Side-chain replacements in a minibinder against 6,7-dimethyl-8-ribityllumazine synthase

The target is 6,7-dimethyl-8-ribityllumazine synthase from Planctomycetia.

Target sequence: MKTEINGTQGPIPEGNIAIVVSRYNESITGQLLQGARETLLAAGIAEEDIQVIWVSGAWELPLPTSYAARRKETLAVITLGAVIKGETTHDEHINRSVCNALMDIGLATAKPILLGLLTCNTVDQAIQRAGGNMGNKGSECAEAALEMIRVVEEMQDQGTPKVGFHR

Starting minibinder sequence: HLEGFAKAAAQLAASPPIAADAVDLVRDNIDEALALDSPEETERFKTRLADRLVEKYGEDNRKYIELTLGVLLEQLENDKRAQQQ

In silico complex, binder last:
């Protein structure tokens, strides 16, 4: 039995990765999506194994995530959005509710749900995180998705004795 | 009133010089920006303005420049739709 599980290396099992992306601030979220897709493709995920689901805003991220996560073939769901403080009167409540719902979906389905909801004080901060000078949050979420898929896969396999290690 | 654009522009004008210049460039071409009527026109306009800023700041900054211009133009489009009630 391994005493350390590290998801940074290893194969990805067969299956699909869903990306649920908000159209709110689409110039920003489109770049998050591009970063996520490019990262998955560079890691060897086939294009036909990546499903993109567009929703109108951050509030709508959880429901399609729940549908995708309950499908047997889904390995992980990446969620992408951008909310800039002060754009709505209830943006803090929306962000908290969405984050809590996404966490609950992941625990209920035992599948990685990646949180790529940018919550920034200014539009420039959001731009910097969507491919500007501070990287791409979508790419980071895709990297984390691959790592978590490997972690979950390895944890699911730990109960099976390895051939040749008995005695 | 171009309230969405003005808010984004103010935040970006307080940022590094590239963002402030992008704001100024869109502002200097505001009549054309408001007249955009298709995604194809918007992309051509954005590319033209981006090329001018890349001339000044270098190709390494193209992605940041295009994102900044895209955000500004998206705010203008949102403002236009809000005006049409």
């Amino acid at each position: 039995m391994k005493t350390e599980i590290n998801g940074t290396q290893g194969p990805i099992p067969e299956g699909n990765i869903a990306i649920v992306v908000s159209r709110y601030n689409e110039s920003i979220t489109g770049q998050l999506l591009q970063g996520a897709r490019e990262t998955l493709l560079a890691a060897g995920i086939a294009e036909e194994d990546i499903q993109v689901i567009w929703v109108s805003g951050a509030w709508e991220l959880p429901l399609p995530t729940s549908y995708a996560a309950r499908r047997k073939e889904t390995l992980a769901v990446i969620t992408l959005g951008a909310v800039i403080k002060g754009e709505t009167t209830h943006d803090e409540h929306i962000n908290r509710s969405v984050c809590n719902a996404l966490m609950d979906i992941g625990l209920a389905t035992a599948k990685p749900i990646l949180l790529g909801l940018l919550t920034c004080n200014t539009v420039d901060q959001a731009i910097q995180r969507a491919g500007g000078n501070m990287g791409n949050k979508g790419s980071e979420c895709a990297e984390a998705a691959l790592e978590m898929i490997r972690v979950v896969e390895e944890m699911q396999d730990q109960g099976t004795p390895k051939v040749g290690f008995h005695r | 009133h171009l309230e969405g654009f003005a808010k984004a522009a103010a935040q970006l004008a307080a940022s590094p010089p590239i963002a402030a210049d992008a704001v100024d460039l869109v502002r200097d071409n505001i009549d054309e920006a408001l007249a955009l009527d298709s995604p194809e026109e918007t992309e051509r306009f954005k590319t033209r303005l981006a090329d001018r800023l890349v001339e000044k700041y270098g190709e390494d900054n193209r992605k940041y420049i295009e994102l900044t211009l895209g955000v500004l133009l998206e705010q203008l489009e949102n403002d236009k739709r809000a005006q049409q009630q």

Every structure and every effect on binding described here is predicted by computer, not measured.

1. Together, S15N and Y64H are predicted to make the binder inferior to the incumbent, the best design so far, which here is the starting one. The binder's S15, in helix 1, and Y64, in helix 4, both hydrogen-bond to target D124, and the tyrosine also rests against target I127 and Q128. Asparagine and histidine can donate hydrogen bonds too, but their reach differs, which may spoil the fit. The variant cannot be placed reliably on the target, and both replacements are dropped.

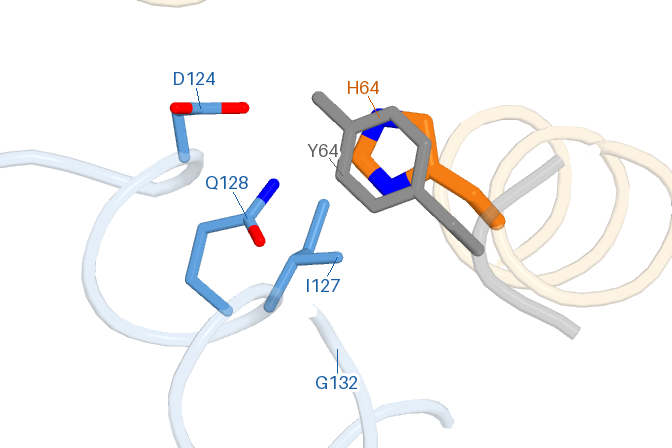
Y64H is shown with the old side chain in gray, the new one in orange, and target D124, I127, Q128 and G132 in blue. These views use one predicted model apiece and draw its polar contacts as dashes; the text goes by what most predictions agree on, which may be fewer bonds.

2. The binder with Q11M is modelled to underperform the incumbent. Q11, in helix 1, lies against target T122 and V123 and hydrogen-bonds to the V123 backbone. Methionine is similar in size but lacks the amide that makes this bond. That is a plausible cause, although the variant's position on the target is uncertain. Q11 stays.

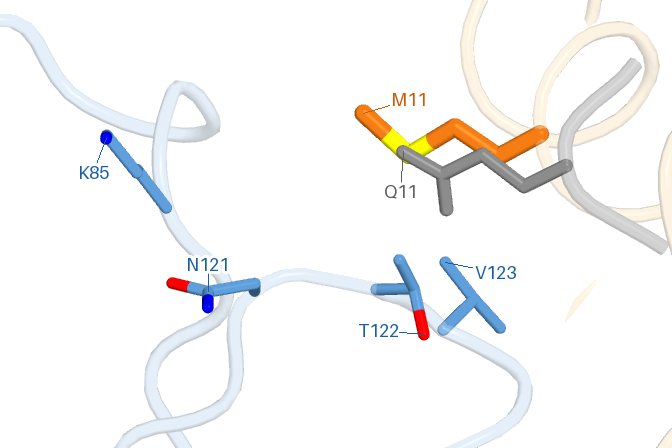
Q11M is shown with target K85, N121, T122 and V123.

3. Should the binder carry T68W and V71M, its affinity is expected to fall. In helix 4, T68 only grazes target I127, while V71 nestles against the hydrophobic target residues I28, V123 and I127. Both replacements add bulk and may crowd this patch, but no dependable complex emerges to show whether either does. Neither is kept.

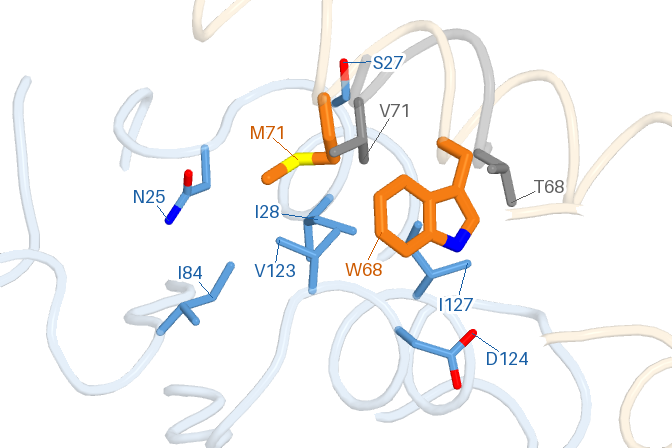
T68W and V71M appear among target residues including I28, V123 and I127.

4. The E74R and Q75M form of the binder is predicted to grip the target less tightly. E74, in helix 4, touches target N25 and hydrogen-bonds to the backbone of target E26 and S27 and to the S27 side chain. Its neighbour Q75 merely brushes N25. A carboxylate suits the exposed backbone NH groups at the start of a helix, and arginine cannot accept such bonds. E74R is thus the likelier culprit, though it is not tested alone and the variant's placement is unresolved. Both are discarded.

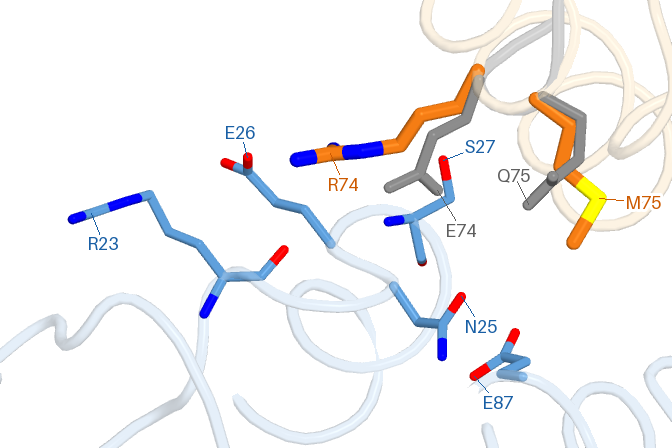
The E74R and Q75M variant is laid onto the earlier design's pose, beside target R23, N25, E26, S27 and E87.

5. T68V is computed to be a roughly affinity-neutral replacement. Exchanging the threonine hydroxyl for a methyl group turns this helix 4 residue's glancing contact with target I127 into proper packing. The hydrophobic match looks sensible, yet an added contact need not bring an advantage, and the incumbent keeps T68.

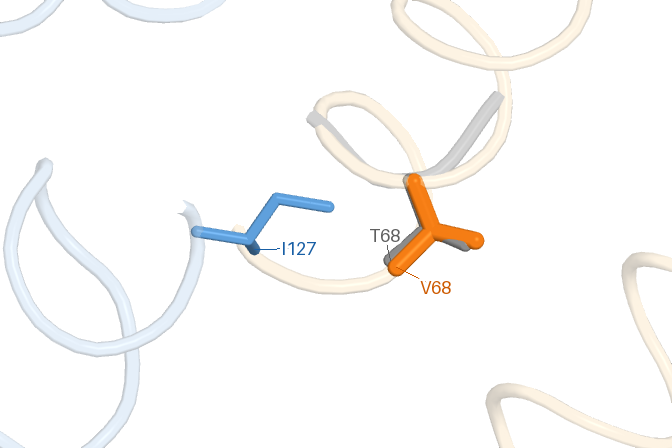
T68V is shown next to target I127.

6. The binding prediction for K63L with L67N is a loss. In helix 4, K63 leans on target loop residue G131, and L67 sits against target Q31, I127 and A130. A polar asparagine probably serves that largely nonpolar contact poorly, but removing the lysine may matter too, and the variant has no trustworthy bound arrangement to inspect. The incumbent stands.

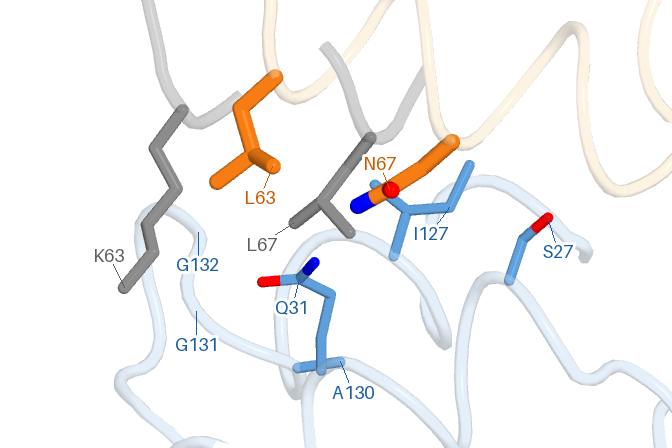
K63L and L67N appear with target residues including Q31, I127, A130 and G131.

7. In predicted binding, L12N and Y64Q leave the binder inferior to the incumbent. L12, in helix 1, covers target V123 and D124, while Y64 bonds to D124 and lies along I127 and Q128 of the same target helix. Both replacements trade hydrophobic surface for an amide, which may loosen the hold on that helix. The new contacts cannot be established, and the pair is set aside.

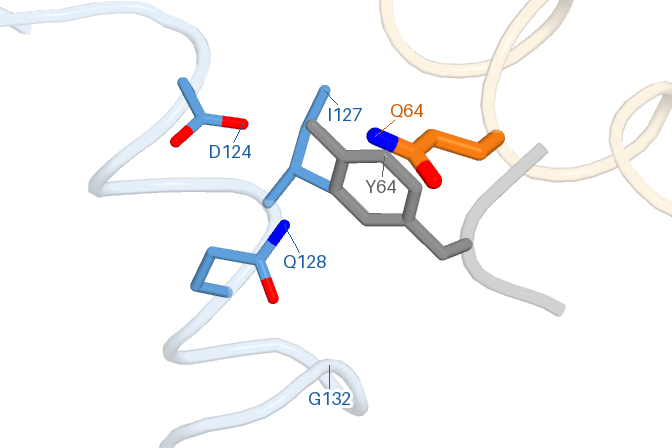
Y64Q is shown with target D124, I127, Q128 and G132.

8. The binder with S15A and P16N is predicted to outbind the incumbent by a wide margin. A15 gives up the serine's hydrogen bond to target D124 but still packs against that residue. In the loop after helix 1, P16 skims D124, and N16 skims both D124 and target Q128. These contacts do not explain so large a gain. Alanine may stabilize the helix, or losing proline may relax the loop, but neither replacement can be credited alone. Both enter the new incumbent.

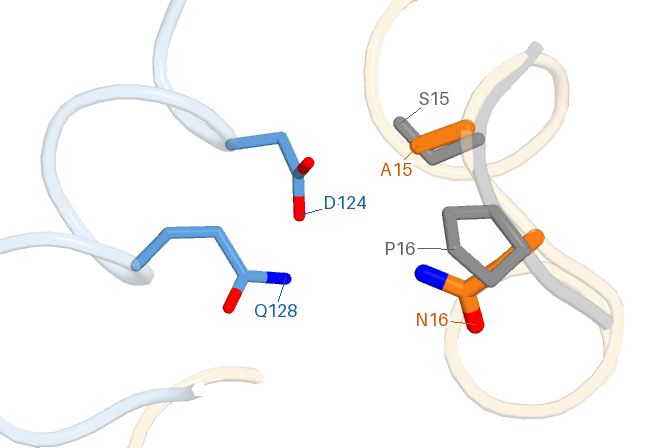
S15A and P16N are shown beside target D124 and Q128.

9. If the binder takes on A15L, its affinity is expected to drop sharply. The methyl group of A15 sits directly against target D124, whereas with leucine the binder finds no convincing position. A branched, purely hydrophobic side chain probably fits badly so close to a carboxylate. A15 is retained.

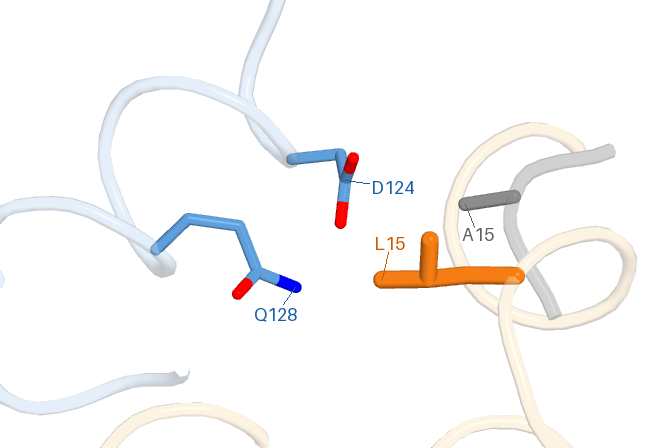
A15L is shown with target D124 and Q128.

10. The N16Y form of the binder is modelled to hold the target less tightly. Where the loop asparagine makes only faint contact, tyrosine packs against target Q128 and hydrogen-bonds to it. Meanwhile, binder Y64 loses its own packing on Q128 and its bond to target D124. The new contacts seem to come at the expense of more valuable ones, and N16 stays.

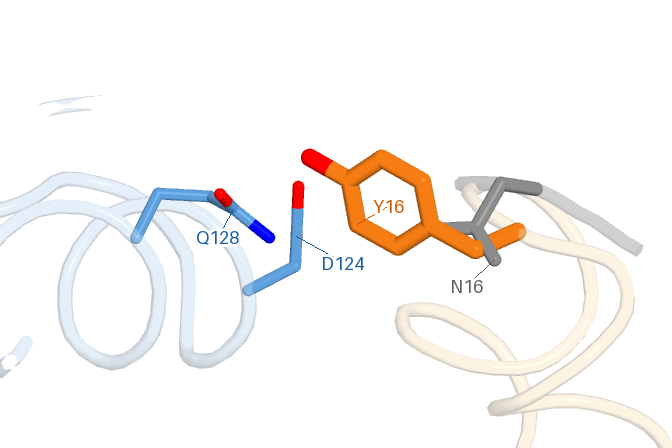
N16Y appears alongside target D124 and Q128.

11. Q11K combined with V71I is computed to be a strongly affinity-reducing change. Lysine puts a charge where binder Q11 offers a neutral amide to the backbone of target V123. Isoleucine enlarges binder V71 where it meets target I28, V123 and I127. Either could disturb a close fit, in keeping with trials 2 and 3, but the bound structure is too uncertain to say. Neither is carried forward.

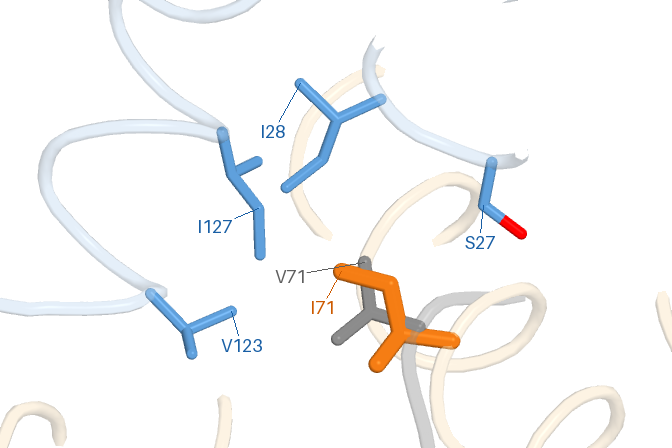
V71I is shown with target S27, I28, V123 and I127.

12. For K7S with A15R, the predicted result is a large loss. K7, in helix 1, bonds to the backbone of target G86 in the starting design but only brushes target K85 and G86 in the incumbent, and serine makes no lasting contact. R15 packs against target D124 without forming a salt bridge. Elsewhere, binder Q11 loses its packing on target T122, and binder E74 its packing on target N25. Bulk at position 15 may shift the whole binder, consistent with A15L, although K7S could contribute. Both are rejected.

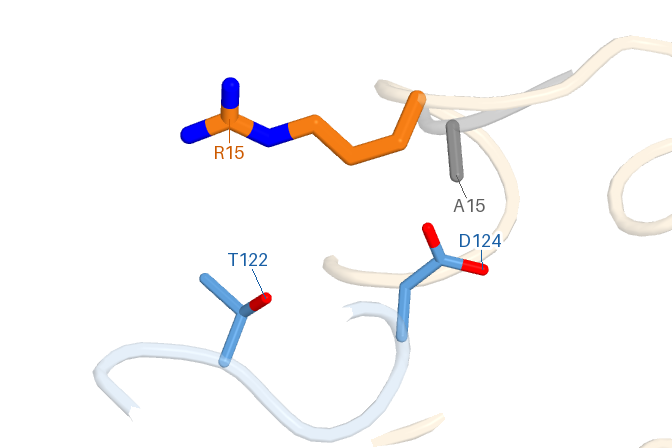
A15R is shown near target T122 and D124.

13. L67I is predicted to make the binder superior to the incumbent. This helix 4 residue keeps its contacts with target Q31 and I127 and now meets target G131 instead of A130, while binder V71 loses its packing on target V123. Since leucine and isoleucine are hydrophobic isomers, the benefit presumably comes from shape, with the branch nearer the backbone suiting this surface. I67 joins the incumbent.

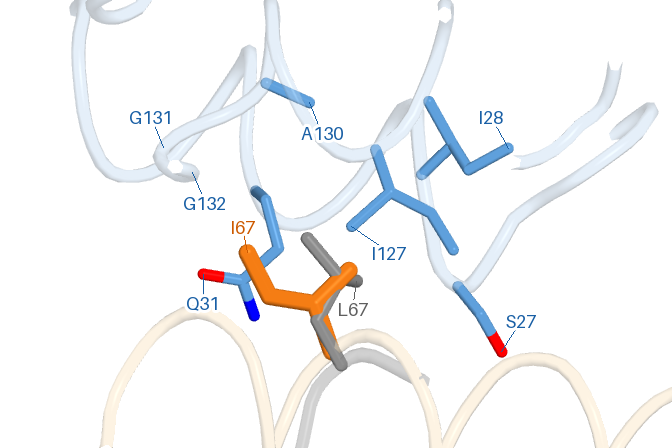
L67I appears among target residues including Q31, I127, A130 and G131.

14. The binder with Y64R is expected to fall far short of the incumbent. Y64 hydrogen-bonds to target D124 and lies against target I127, Q128 and G132. Arginine abandons all of these for target N133, even though its charge might seem to suit D124. Binder N16 picks up a hydrogen bond to D124, apparently too little to make up for the ring and its hydroxyl. Y64 remains.

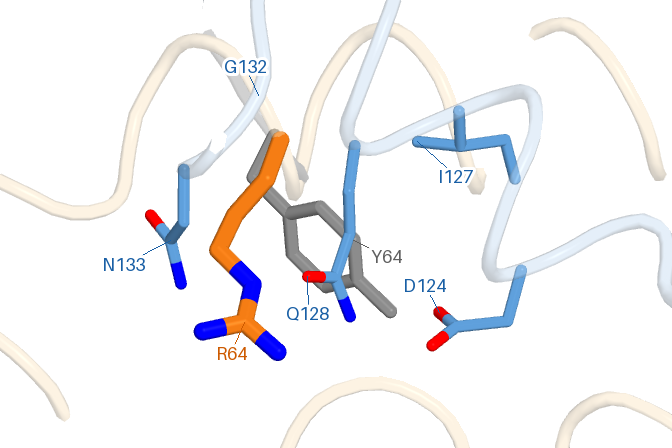
Y64R is shown with target D124, I127, Q128, G132 and N133.

15. Should the binder carry N16K and Q75H, its computed affinity falls. K16 turns a light loop contact into a salt bridge with target D124. In helix 4, H75 loses the glutamine's faint touch on target N25, and elsewhere binder Q11 no longer packs against target T122. The salt bridge may not repay these losses and the cost of stripping water from its charges, but the two replacements cannot be judged separately. The incumbent is unchanged.

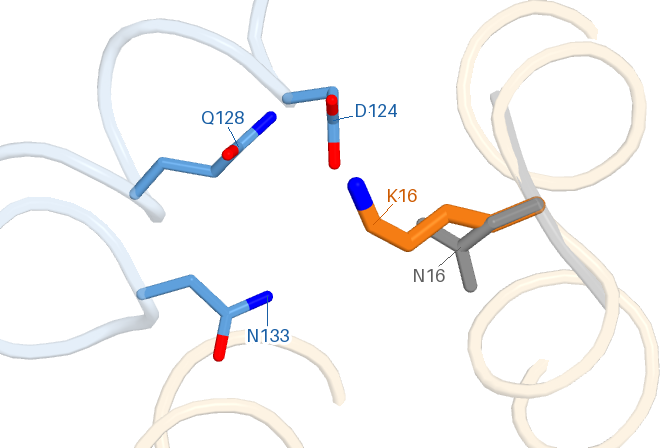
N16K is shown beside target D124, Q128 and N133.

16. The F45V and G70A form of the binder is predicted to grip the target more tightly. Position 45, in helix 3, has no persistent target contact with either side chain. In helix 4, the G70 backbone hydrogen-bonds to target S27, whereas A70 only grazes it, so the contacts do not account for the gain. Alanine may steady the helix, or valine may alter the binder's own packing. Both pass into the incumbent.

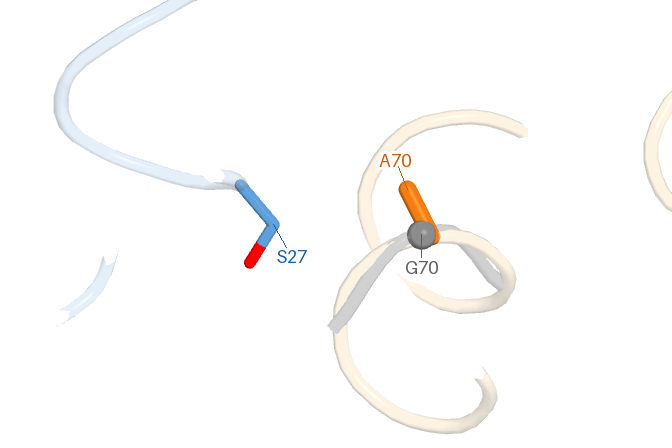
G70A is shown next to target S27.

17. In the modelled complex, A70Q is an affinity-reducing replacement. Glutamine packs against target S27 and restores the backbone hydrogen bond that A70 lacks, but binder E74, one helical turn away, loses its bond to the backbone of target E26. As in trial 10, a larger side chain seems to gain contacts by disturbing a more important residue. A70 is kept.

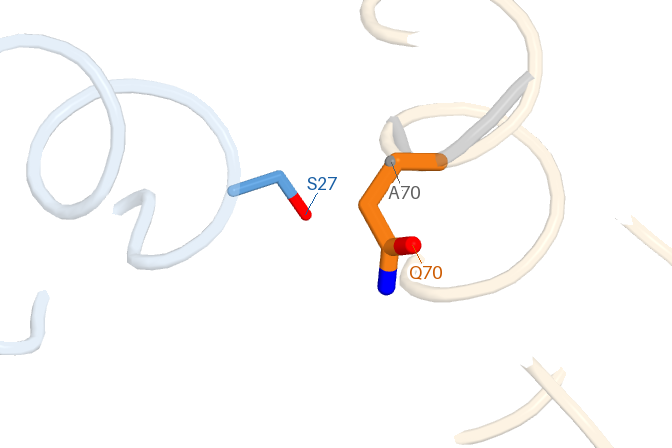
A70Q is shown with target S27.

The best design overall is the incumbent from trial 16, which carries S15A, P16N, F45V, L67I and G70A. It is predicted to bind far better than the starting design, and its interface is modelled with confidence.

Final sequence: HLEGFAKAAAQLAAANPIAADAVDLVRDNIDEALALDSPEETERVKTRLADRLVEKYGEDNRKYIEITLAVLLEQLENDKRAQQQ

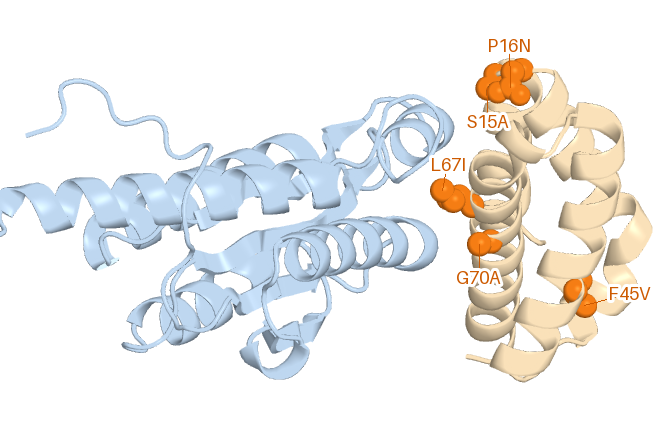
The whole final complex is shown with the target in pale blue, the binder in pale orange, and the side chains that differ from the start as orange spheres.

The predictions favor a binder that covers the target's hydrophobic I28, V123 and I127 and places hydrogen bonds around them. On binder helix 1, that means a glutamine at 11 for the backbone of target V123, a leucine at 12 against V123 and D124, and a small residue at 15, where alanine serves and variants with leucine or arginine fare far worse. On helix 4, it means a tyrosine at 64 to bond with target D124 and cover I127 and Q128, an isoleucine at 67 and a compact valine at 71 for the hydrophobic patch, and a glutamate at 74 for target E26 and S27. Binder K63 adds a hydrogen bond to target Q31. The evidence is most direct at positions 11, 15, 64 and 67, since 12, 63, 71 and 74 change only in pairs.

At the edge of the interface, the predictions favor modest side chains, with asparagine at binder position 16 and alanine at 70. They argue against adding bulk there, against counting on a positive charge near target D124, and against gaining a new contact at the expense of those made by binder Q11, Y64 or E74.